Q: The target is an SprT-like domain-containing protein from Algoriphagus sp.

Target sequence: MIMIPFFHRATQIVPDCQTYPKHKTALALMIFYHKWQEYFGDDDYKVKELLNKVMVKWGRHLRTIEARGFNLHGEPITKATIQGIVETDTIIWVWQAYGKISETSLMHELVHISLKASIGTTDPDHEGHVYEGWTPAHTRMIEEAKDMLRAFNI

Starting minibinder: MEYDFYLAEDEEGNSYLVLASEKDYSFMELTEEQLRLFEALLRSFGVPDVERLTFEEFLEEFRRRQ

Modelled complex:
């Protein structure tokens, strides 16, 4: 018997909805780190250490937050609906979507929190098309990670 | 609460990924392809060999941790 005890703190906190089982969340974090290492390495272990303490909060409903921007008619808006957000240096919130982790924004939010840990980015609300430190390689990494999630049917 | 992963088999040879803590466990059945992917994933983390348990062996270990 052998197991690598990491991502033990991947916790589902979902008050009123179908919970993703903890093993699926933990497996998703393993898949993310596998792809992160494949693309970028982690010689100083900042991302690994983050992922060993990150908390994933699964939300039943989309969230509306205060925002500044404009709609398609040029009218200012004060609210935006989000599917995920990095809440702290170690907590992400992700909308559960339709019960498949592969269809959620989990991998997207994991890149944000990992960039925060590895290079200290300060772009918490990811406005615009280009996030600090986010490259096309991160986008490809996410798609490959989601393909692995689909291979596990999660 | 801390969790460990285990690989388990039943008498029919079906494979399972088990996530267990001191108080509870959950599991998912793995197809042969999913088992190979999981083993490759473990190798990428430097775990080249994974000993599989029967469900009886897992349950015995789980009870011992009480």
């Amino acid at each position: 018997m052998i197991m690598i005890p990491f991502f033990h703190r991947a916790t589902q906190i979902v008050p009123d909805c179908q919970t993703y089982p903890k093993h699926k969340t933990a497996l998703a974090l393993m898949i993310f780190y596998h792809k992160w290492q494949e693309y970028f390495g982690d010689d100083d272990y900042k991302v690994k250490e983050l992922l060993n303490k990150v908390m994933v909060k699964w939300g039943r409903h989309l969230r509306t937050i205060e925002a500044r921007g404009f709609n398609l008619h040029g009218e200012p808006i004060t609210k935006a609906t989000i599917q995920g957000i990095v809440e702290t240096d170690t907590i992400i919130w992700v909308w559960q979507a339709y019960g498949k982790i592969s269809e959620t924004s989990l991998m997207h939010e994991l890149v944000h929190i990992s960039l925060k840990a590895s290079i200290g980015t300060t772009d918490p609300d990811h406005e615009g098309h280009v996030y600090e430190g986010w490259t096309p390689a991160h986008t490809r990494m996410i798609e490959e990670a989601k393909d692995m999630l689909r291979a596990f049917n999660i | 609460m801390e969790y460990d992963f285990y690989l388990a088999e039943d008498e029919e040879g079906n494979s399972y990924l088990v996530l267990a803590s001191e108080k509870d466990y959950s599991f998912m059945e793995l197809t042969e392809e999913q088992l190979r992917l999981f083993e490759a994933l473990l190798r990428s983390f430097g775990v080249p060999d994974v000993e599989r348990l029967t469900f009886e062996e897992f349950l015995e270990e789980f009870r011992r941790r009480q």

A: All structures and binding outcomes here are computed predictions, with no experimental measurement behind them.

Q: Round 1 makes the binder replacements L17->M, M28->N, L41->S and E51->P. What do the original residues touch?

A: On the target, L17 grazes L27, M28 meets H23 and I154, L41 lies against M30, I31 and H34, and E51 hydrogen-bonds to M1's backbone. The variant is a far poorer predicted binder and has no reliable placement. Shrinking two hydrophobic contacts to polar side chains is a plausible cause.

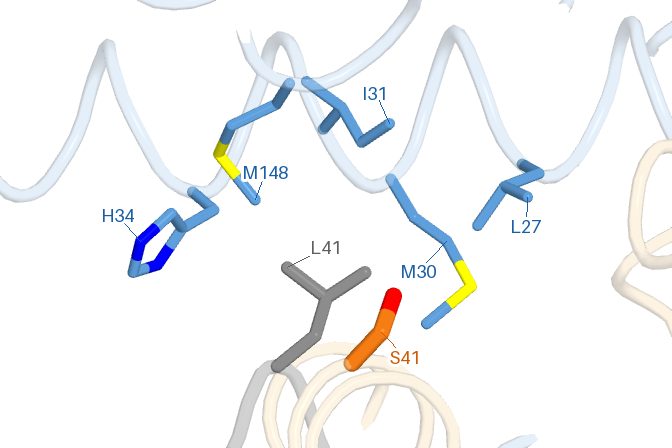
L41->S overlaid on the earlier pose near target M30, I31 and H34, with the old side chain gray, the new orange and target residues blue. These views use one predicted model apiece and draw its polar contacts as dashes; the text follows the consensus of the predictions, so the two can differ.

Q: What about D4->E, V47->I, V50->E and E51->S in round 2?

A: These positions contact the target's N-terminus: D4 at M3, V47 at I2 and I4, V50 at I2, and E51 at M1. Changing them is predicted to impair binding. In a shifted pose, I47 keeps only target I4, E4 skims target M3, and E50 and S51 hold nothing steadily. The loop's loosened grip may be responsible.

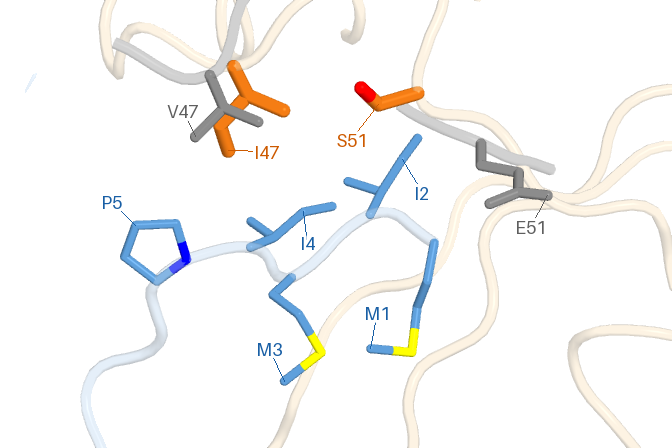
V47->I and E51->S beside target residues M1 through P5.

Q: Round 3 brings Y3->V, M28->K, F45->N and V47->M.

A: Y3 hydrogen-bonds to target K22, and F45 covers target F6, M30, Y33 and H34; M28 and V47 sit as before. This design outperforms the start in silico and becomes the running best. The pose moves, bringing V3 against target K22 and H23, K28 against target N153 and I154, and M47 against target F6. N45 hydrogen-bonds to target M30's backbone, which may help offset the lost ring, though no single replacement can take the credit.

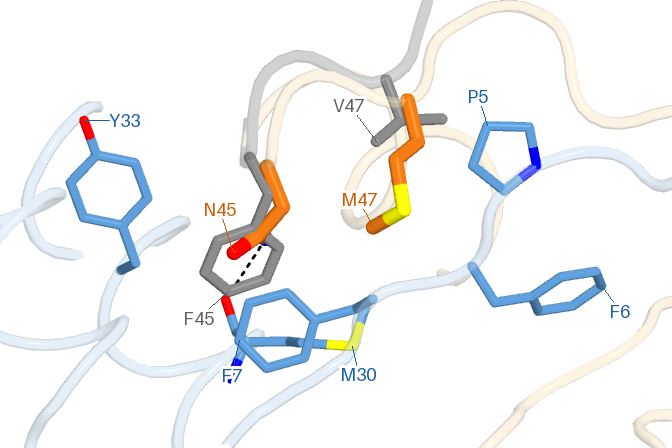
F45->N and V47->M near target F6, M30 and Y33, with the old binder overlaid on the new pose.

Q: How do F5->P and L19->M fare in round 4?

A: F5, in the binder's first strand, nestles among target F6, H23, A26, L27 and M30, while L19 touches target H23 and I154. The pair is predicted to impair binding severely, leaving no dependable pose. Proline is the likelier culprit, since it removes the ring and a backbone NH, and fits strands poorly.

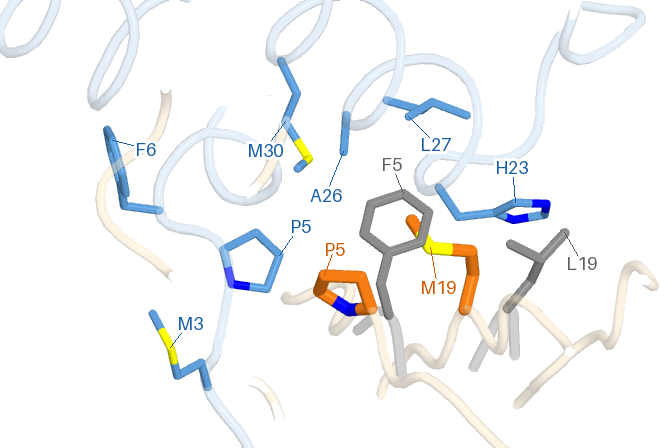
F5->P and L19->M near target F6, H23, A26, L27 and M30.

Q: Round 5 combines A20->Y, K28->T, L41->Q and L53->I.

A: A20's backbone hydrogen-bonds to target H23, K28 rests on target N153 and I154, L41 spans target M30, I31, H34 and F152, and L53 brushes target M1 and M3. The variant underperforms badly in silico. As the binder shifts, Y20 and T28 make only glancing contact. Q41 keeps target M30 and hydrogen-bonds to target Q37, and I53 pairs backbones with target M3, but these bonds apparently cannot replace the lost packing.

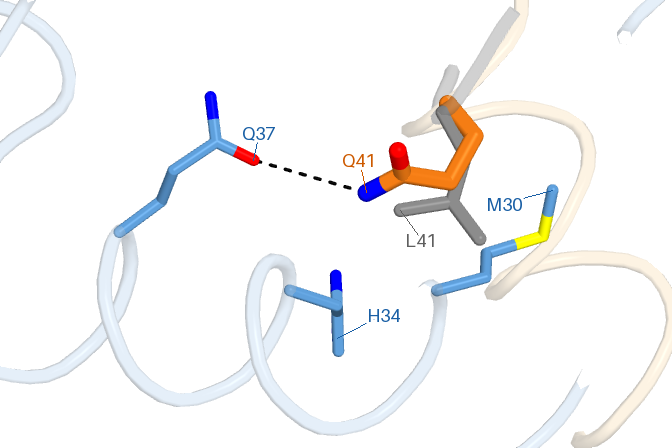
L41->Q near target M30, H34 and Q37, with the old binder overlaid on the new pose.

Q: And E2->I, F5->K, Q34->N and L41->A in round 6?

A: E2 grazes target H8 and R9, Q34 hydrogen-bonds to target A151's backbone, and F5 and L41 cover neighboring patches around target M30. The result is a much poorer predicted binder, without a credible pose. Putting a charge in one largely nonpolar patch while vacating the other probably undermines the interface.

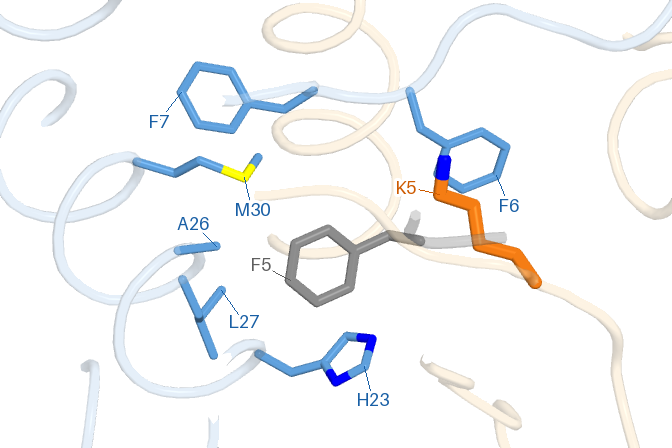
F5->K overlaid on the earlier pose among target F6, H23, A26, L27 and M30.

Q: Round 7 has V3->Y, L41->S, S44->T and E61->Y.

A: V3 touches target K22 and H23, L41 still lies against target M30 and its neighbors, S44 hydrogen-bonds to target H34 and Q37, and E61 meets target M3. Predicted binding is greatly impaired, and no trustworthy pose emerges. As in round 1, serine at 41 is a suspect, being small and polar for that surface.

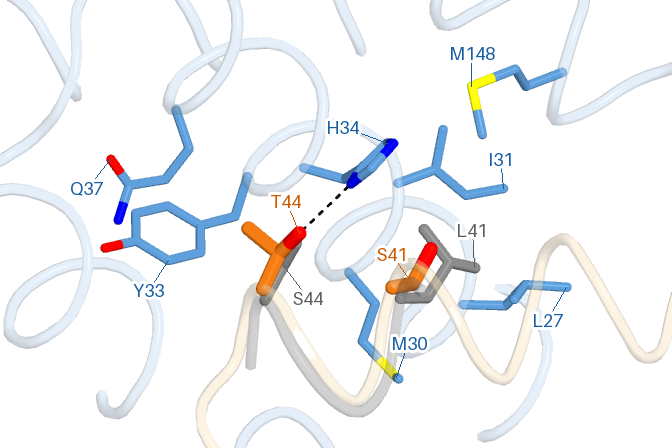
L41->S and S44->T near target M30, I31, H34 and Q37.

Q: What comes of E2->I, L19->M, L41->I and L42->A in round 8?

A: E2 skims target H8 and R9, L19 meets target H23 and I154, L41 covers target M30, I31, H34 and F152, and L42 just reaches target M30. Together the replacements give a better predicted binder, which becomes the running best. I41 keeps leucine's partners and adds target M148, I2 leans on target R9, and M19 and A42 largely retain the earlier contacts. Binder D24 also gains a salt bridge to target K22. Isoleucine may suit position 41 by staying hydrophobic while changing shape, but its contribution is not isolated.

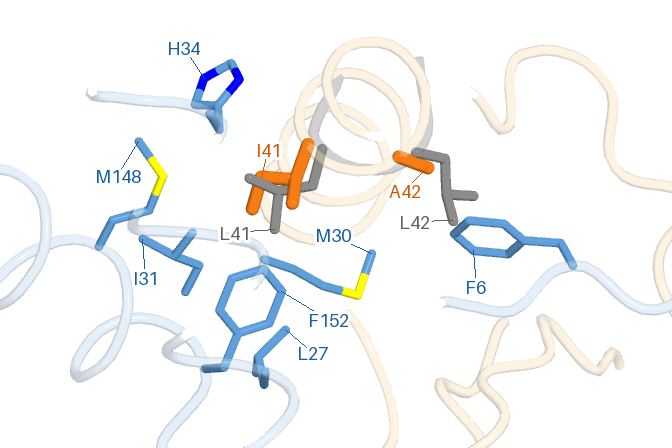
L41->I and L42->A near target M30, I31, H34, M148 and F152.

Q: Round 9 pairs M47->V with F62->Y.

A: M47 lies on target F6 and F7, whereas F62 has no lasting target contact. The pair is predicted to improve binding and is carried into the running best. V47 settles against target P5 and F6, and binder V3 regains contact with target K22. Compact valine may fit this nonpolar stretch in the current pose, although Y62, still without steady contact, could act through the binder's fold.

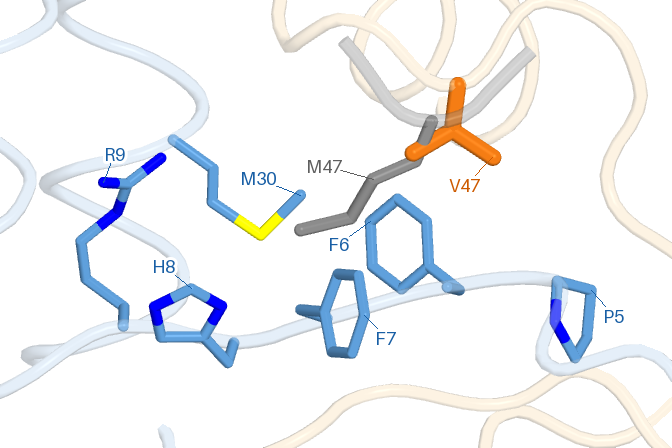
M47->V beside target P5, F6 and F7.

Q: What do M1->Y and N45->D do in round 10?

A: Binder M1 pairs backbones with target T11 and touches target Y20 and K22, while N45 hydrogen-bonds to target M30's backbone. The variant underperforms the running best in silico. Y1 keeps the packing but loses the backbone bond, and D45 trades target M30 for a salt bridge with target K48. Aspartate lacks asparagine's side-chain hydrogen-bond donor, so either lost bond could explain the decline.

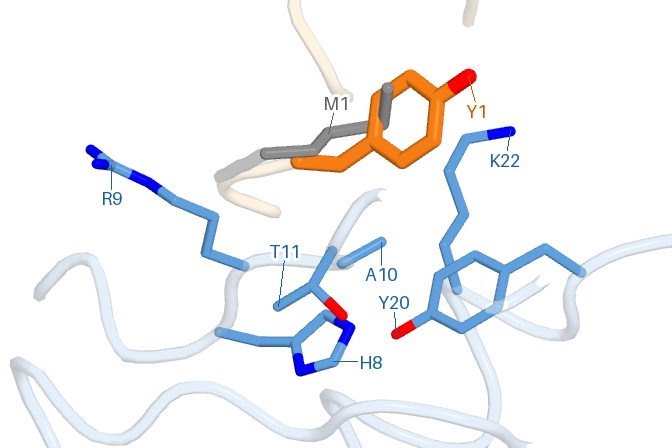
M1->Y near target T11, Y20 and K22.

Q: Round 11 introduces F5->I, S21->Q, A40->Y and E61->M.

A: F5 now contacts target F6, A26, L27 and M30, S21 touches target K22, A40 grazes target H34, and E61 meets target I4. This set makes a far poorer predicted binder. The pose shifts, and I5 holds only target A26 and M30. Q21 stays on target K22, Y40 presses on target H34, and M61 disengages. Hydrophobicity alone may be insufficient at position 5 without the ring's reach.

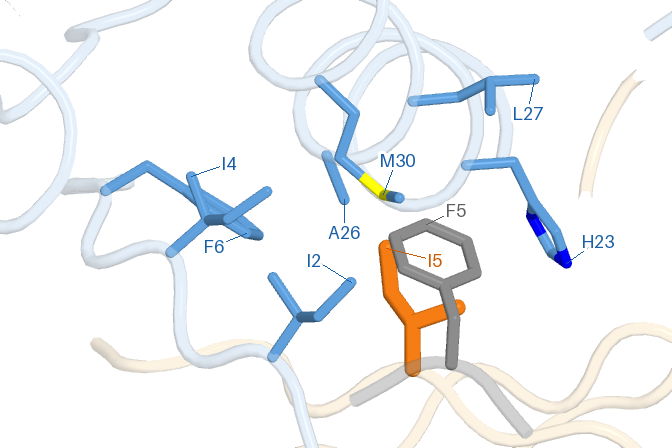
F5->I among target F6, A26, L27 and M30.

Q: How about K28->F and F38->V in round 12?

A: K28 lies along target N153 and I154, and F38 sits among target F6, L27 and F152. In silico, the variant underperforms by a wide margin. F28 exchanges target N153 for F152, while V38 no longer reaches target L27. The smaller valine probably leaves a gap that the new ring at 28 cannot make up for.

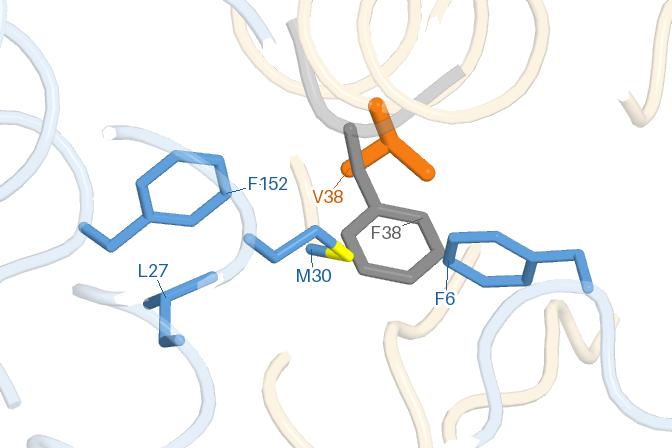
F38->V near target F6, L27, M30 and F152.

Q: Round 13 makes D4->F and A40->S.

A: Both original residues are peripheral, with D4 brushing target F7 and H8, and A40 brushing target H34. Predicted binding is essentially unchanged, so the running best stays. F4 lies against target P5 and F7, and S40 remains marginal. Binder F5 loses contact with target F6, perhaps cancelling any gain.

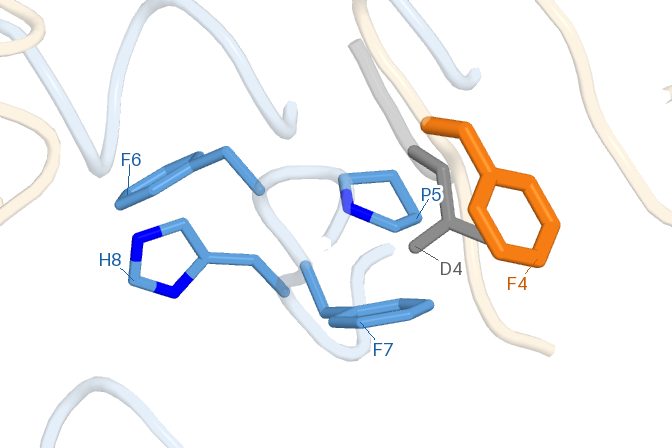
D4->F beside target P5, F6, F7 and H8.

Q: What follows from V3->R, F5->M, A42->I and R65->V in round 14?

A: V3 contacts target K22, H23 and A26, F5 occupies its patch by target L27, A42 touches target F6, and R65 skims target I4 and F7. These replacements are predicted to impair binding. The binder repositions, with R3 on target P5, M5 on target F6 and H23, and I42 and V65 out of steady contact. D24's salt bridge to target K22 disappears too. Arginine may sit poorly near that lysine, and methionine may be an incomplete substitute for the ring.

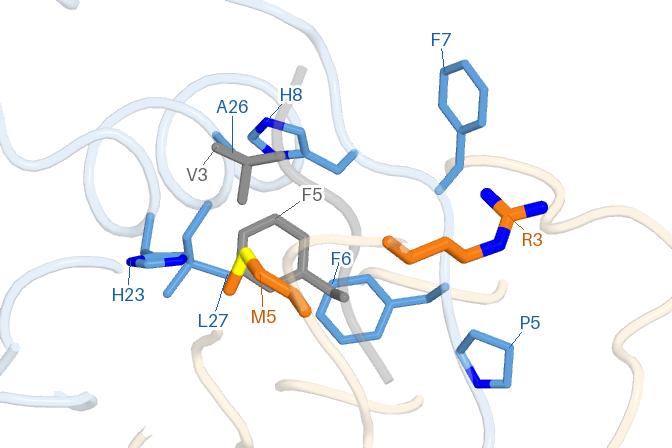
F5->M and V3->R near target P5, F6, H23, A26 and L27.

Q: Round 15 tries N45->M and E51->V.

A: N45 packs against target M30 and bonds to its backbone, while E51 only grazes target M3. The variant is a poorer predicted binder. M45 turns to target Y33, with a backbone bond to target K48, and V51 meets target P5. Binder F5 and V50 both lose target F6. Like aspartate, methionine cannot donate a side-chain hydrogen bond, which supports a role for asparagine's amide without proving it.

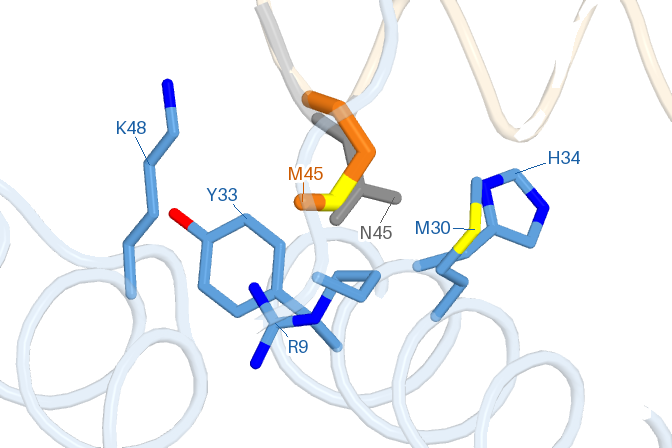
N45->M near target M30, Y33 and K48.

Q: And round 16, with F5->P and L37->M?

A: F5 bridges target F6, A26, L27 and M30, and L37 rests on target F152. The pair underperforms heavily in silico. In an altered pose, M37 extends to target M148 and A151 as well, but P5 touches only target F7. Losing the ring and disturbing the strand probably outweigh methionine's wider reach.

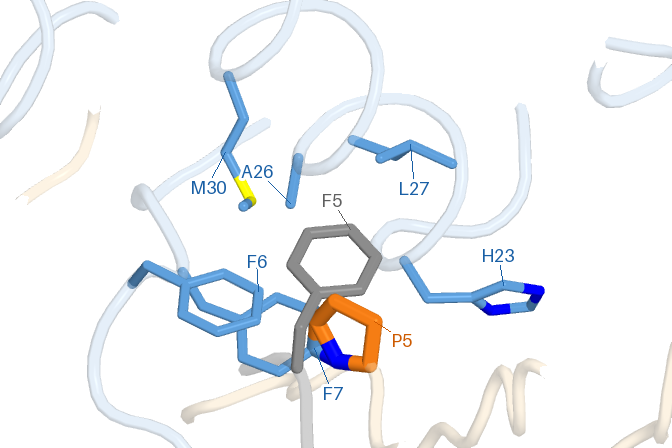
F5->P near target F6, F7, A26, L27 and M30.

Q: Round 17 makes M1->G and F38->R.

A: Binder M1 engages target T11, Y20 and K22, and F38 contacts target F6, L27 and F152. Binding is predicted to be sharply impaired, with no convincing placement. Glycine removes the side chain at the strand's tip, and arginine would put a charge among hydrophobic residues; either could contribute.

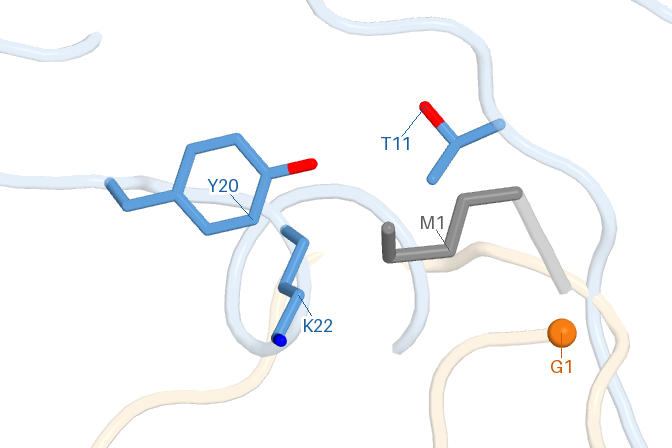
M1->G overlaid on the earlier pose near target T11, Y20 and K22.

Q: What of V3->D, F5->I, K28->I and D49->F in round 18?

A: V3 lies against target K22, H23 and A26, F5 fills its usual patch, K28 meets target N153 and I154, and D49 has no regular partner. The outcome is a much poorer predicted binder. With the pose displaced, D3 forms a salt bridge to target K22, but binder D24 loses its own. I5 moves to target F7 and H23, I28 keeps only target I154, and F49 stays unengaged. Swapping one salt bridge for another seems not to compensate for the lost packing.

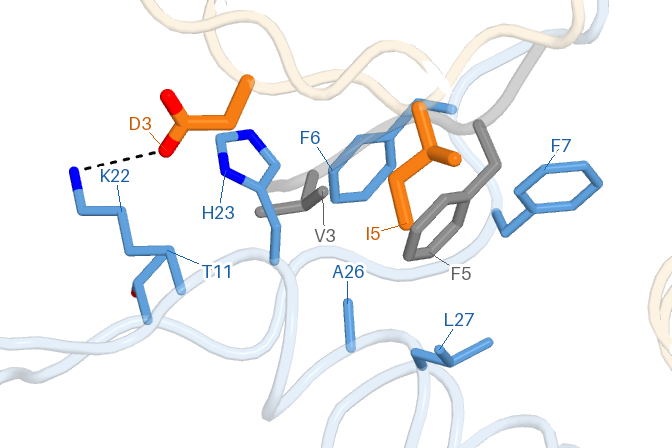
F5->I and V3->D near target F7, K22, H23 and A26.

Q: Which design is best overall?

A: The round 9 design is a far better predicted binder than the start and has a confidently modelled interface. It carries E2->I, Y3->V, L19->M, M28->K, L41->I, L42->A, F45->N and F62->Y, with position 47 back at valine.

Its sequence: MIVDFYLAEDEEGNSYLVMASEKDYSFKELTEEQLRLFEAIARSNGVPDVERLTFEEFLEEYRRRQ

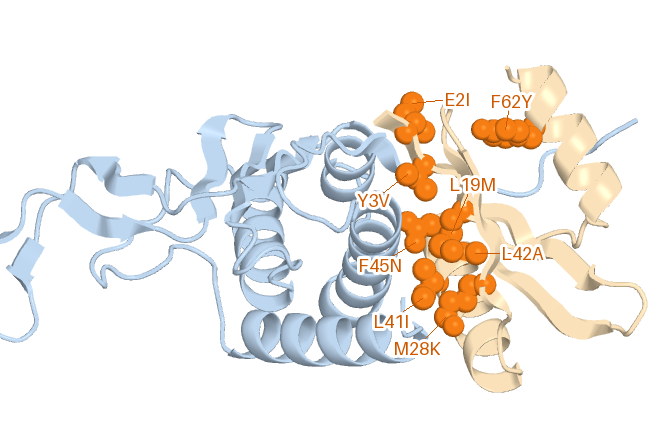
The whole final complex, with the target pale blue, the binder pale orange and side chains that differ from the start as orange spheres.

Q: What does this target want from a binder?

A: The predictions favor a hydrophobic center, with phenylalanine at binder positions 5 and 38 and isoleucine or leucine at 41, covering target F6, L27, M30, I31 and F152. Binder L30 and L37 add packing on target F152, V3 fits beside target K22, H23 and A26, and V47 meets target P5 and F6.

Around that center, they favor asparagine at 45 for target M30's backbone, S44 for target H34, Q34 for target A151's backbone, D24 for target K22, and K28 along target N153 and I154. Binder M1 contributes backbone pairing with target T11.

They disfavor giving up the ring at 5 or 38, small or polar residues at 41, and new peripheral contacts or salt bridges that come at the expense of central packing. Because replacements always come in groups, these preferences remain inferences from recurring patterns.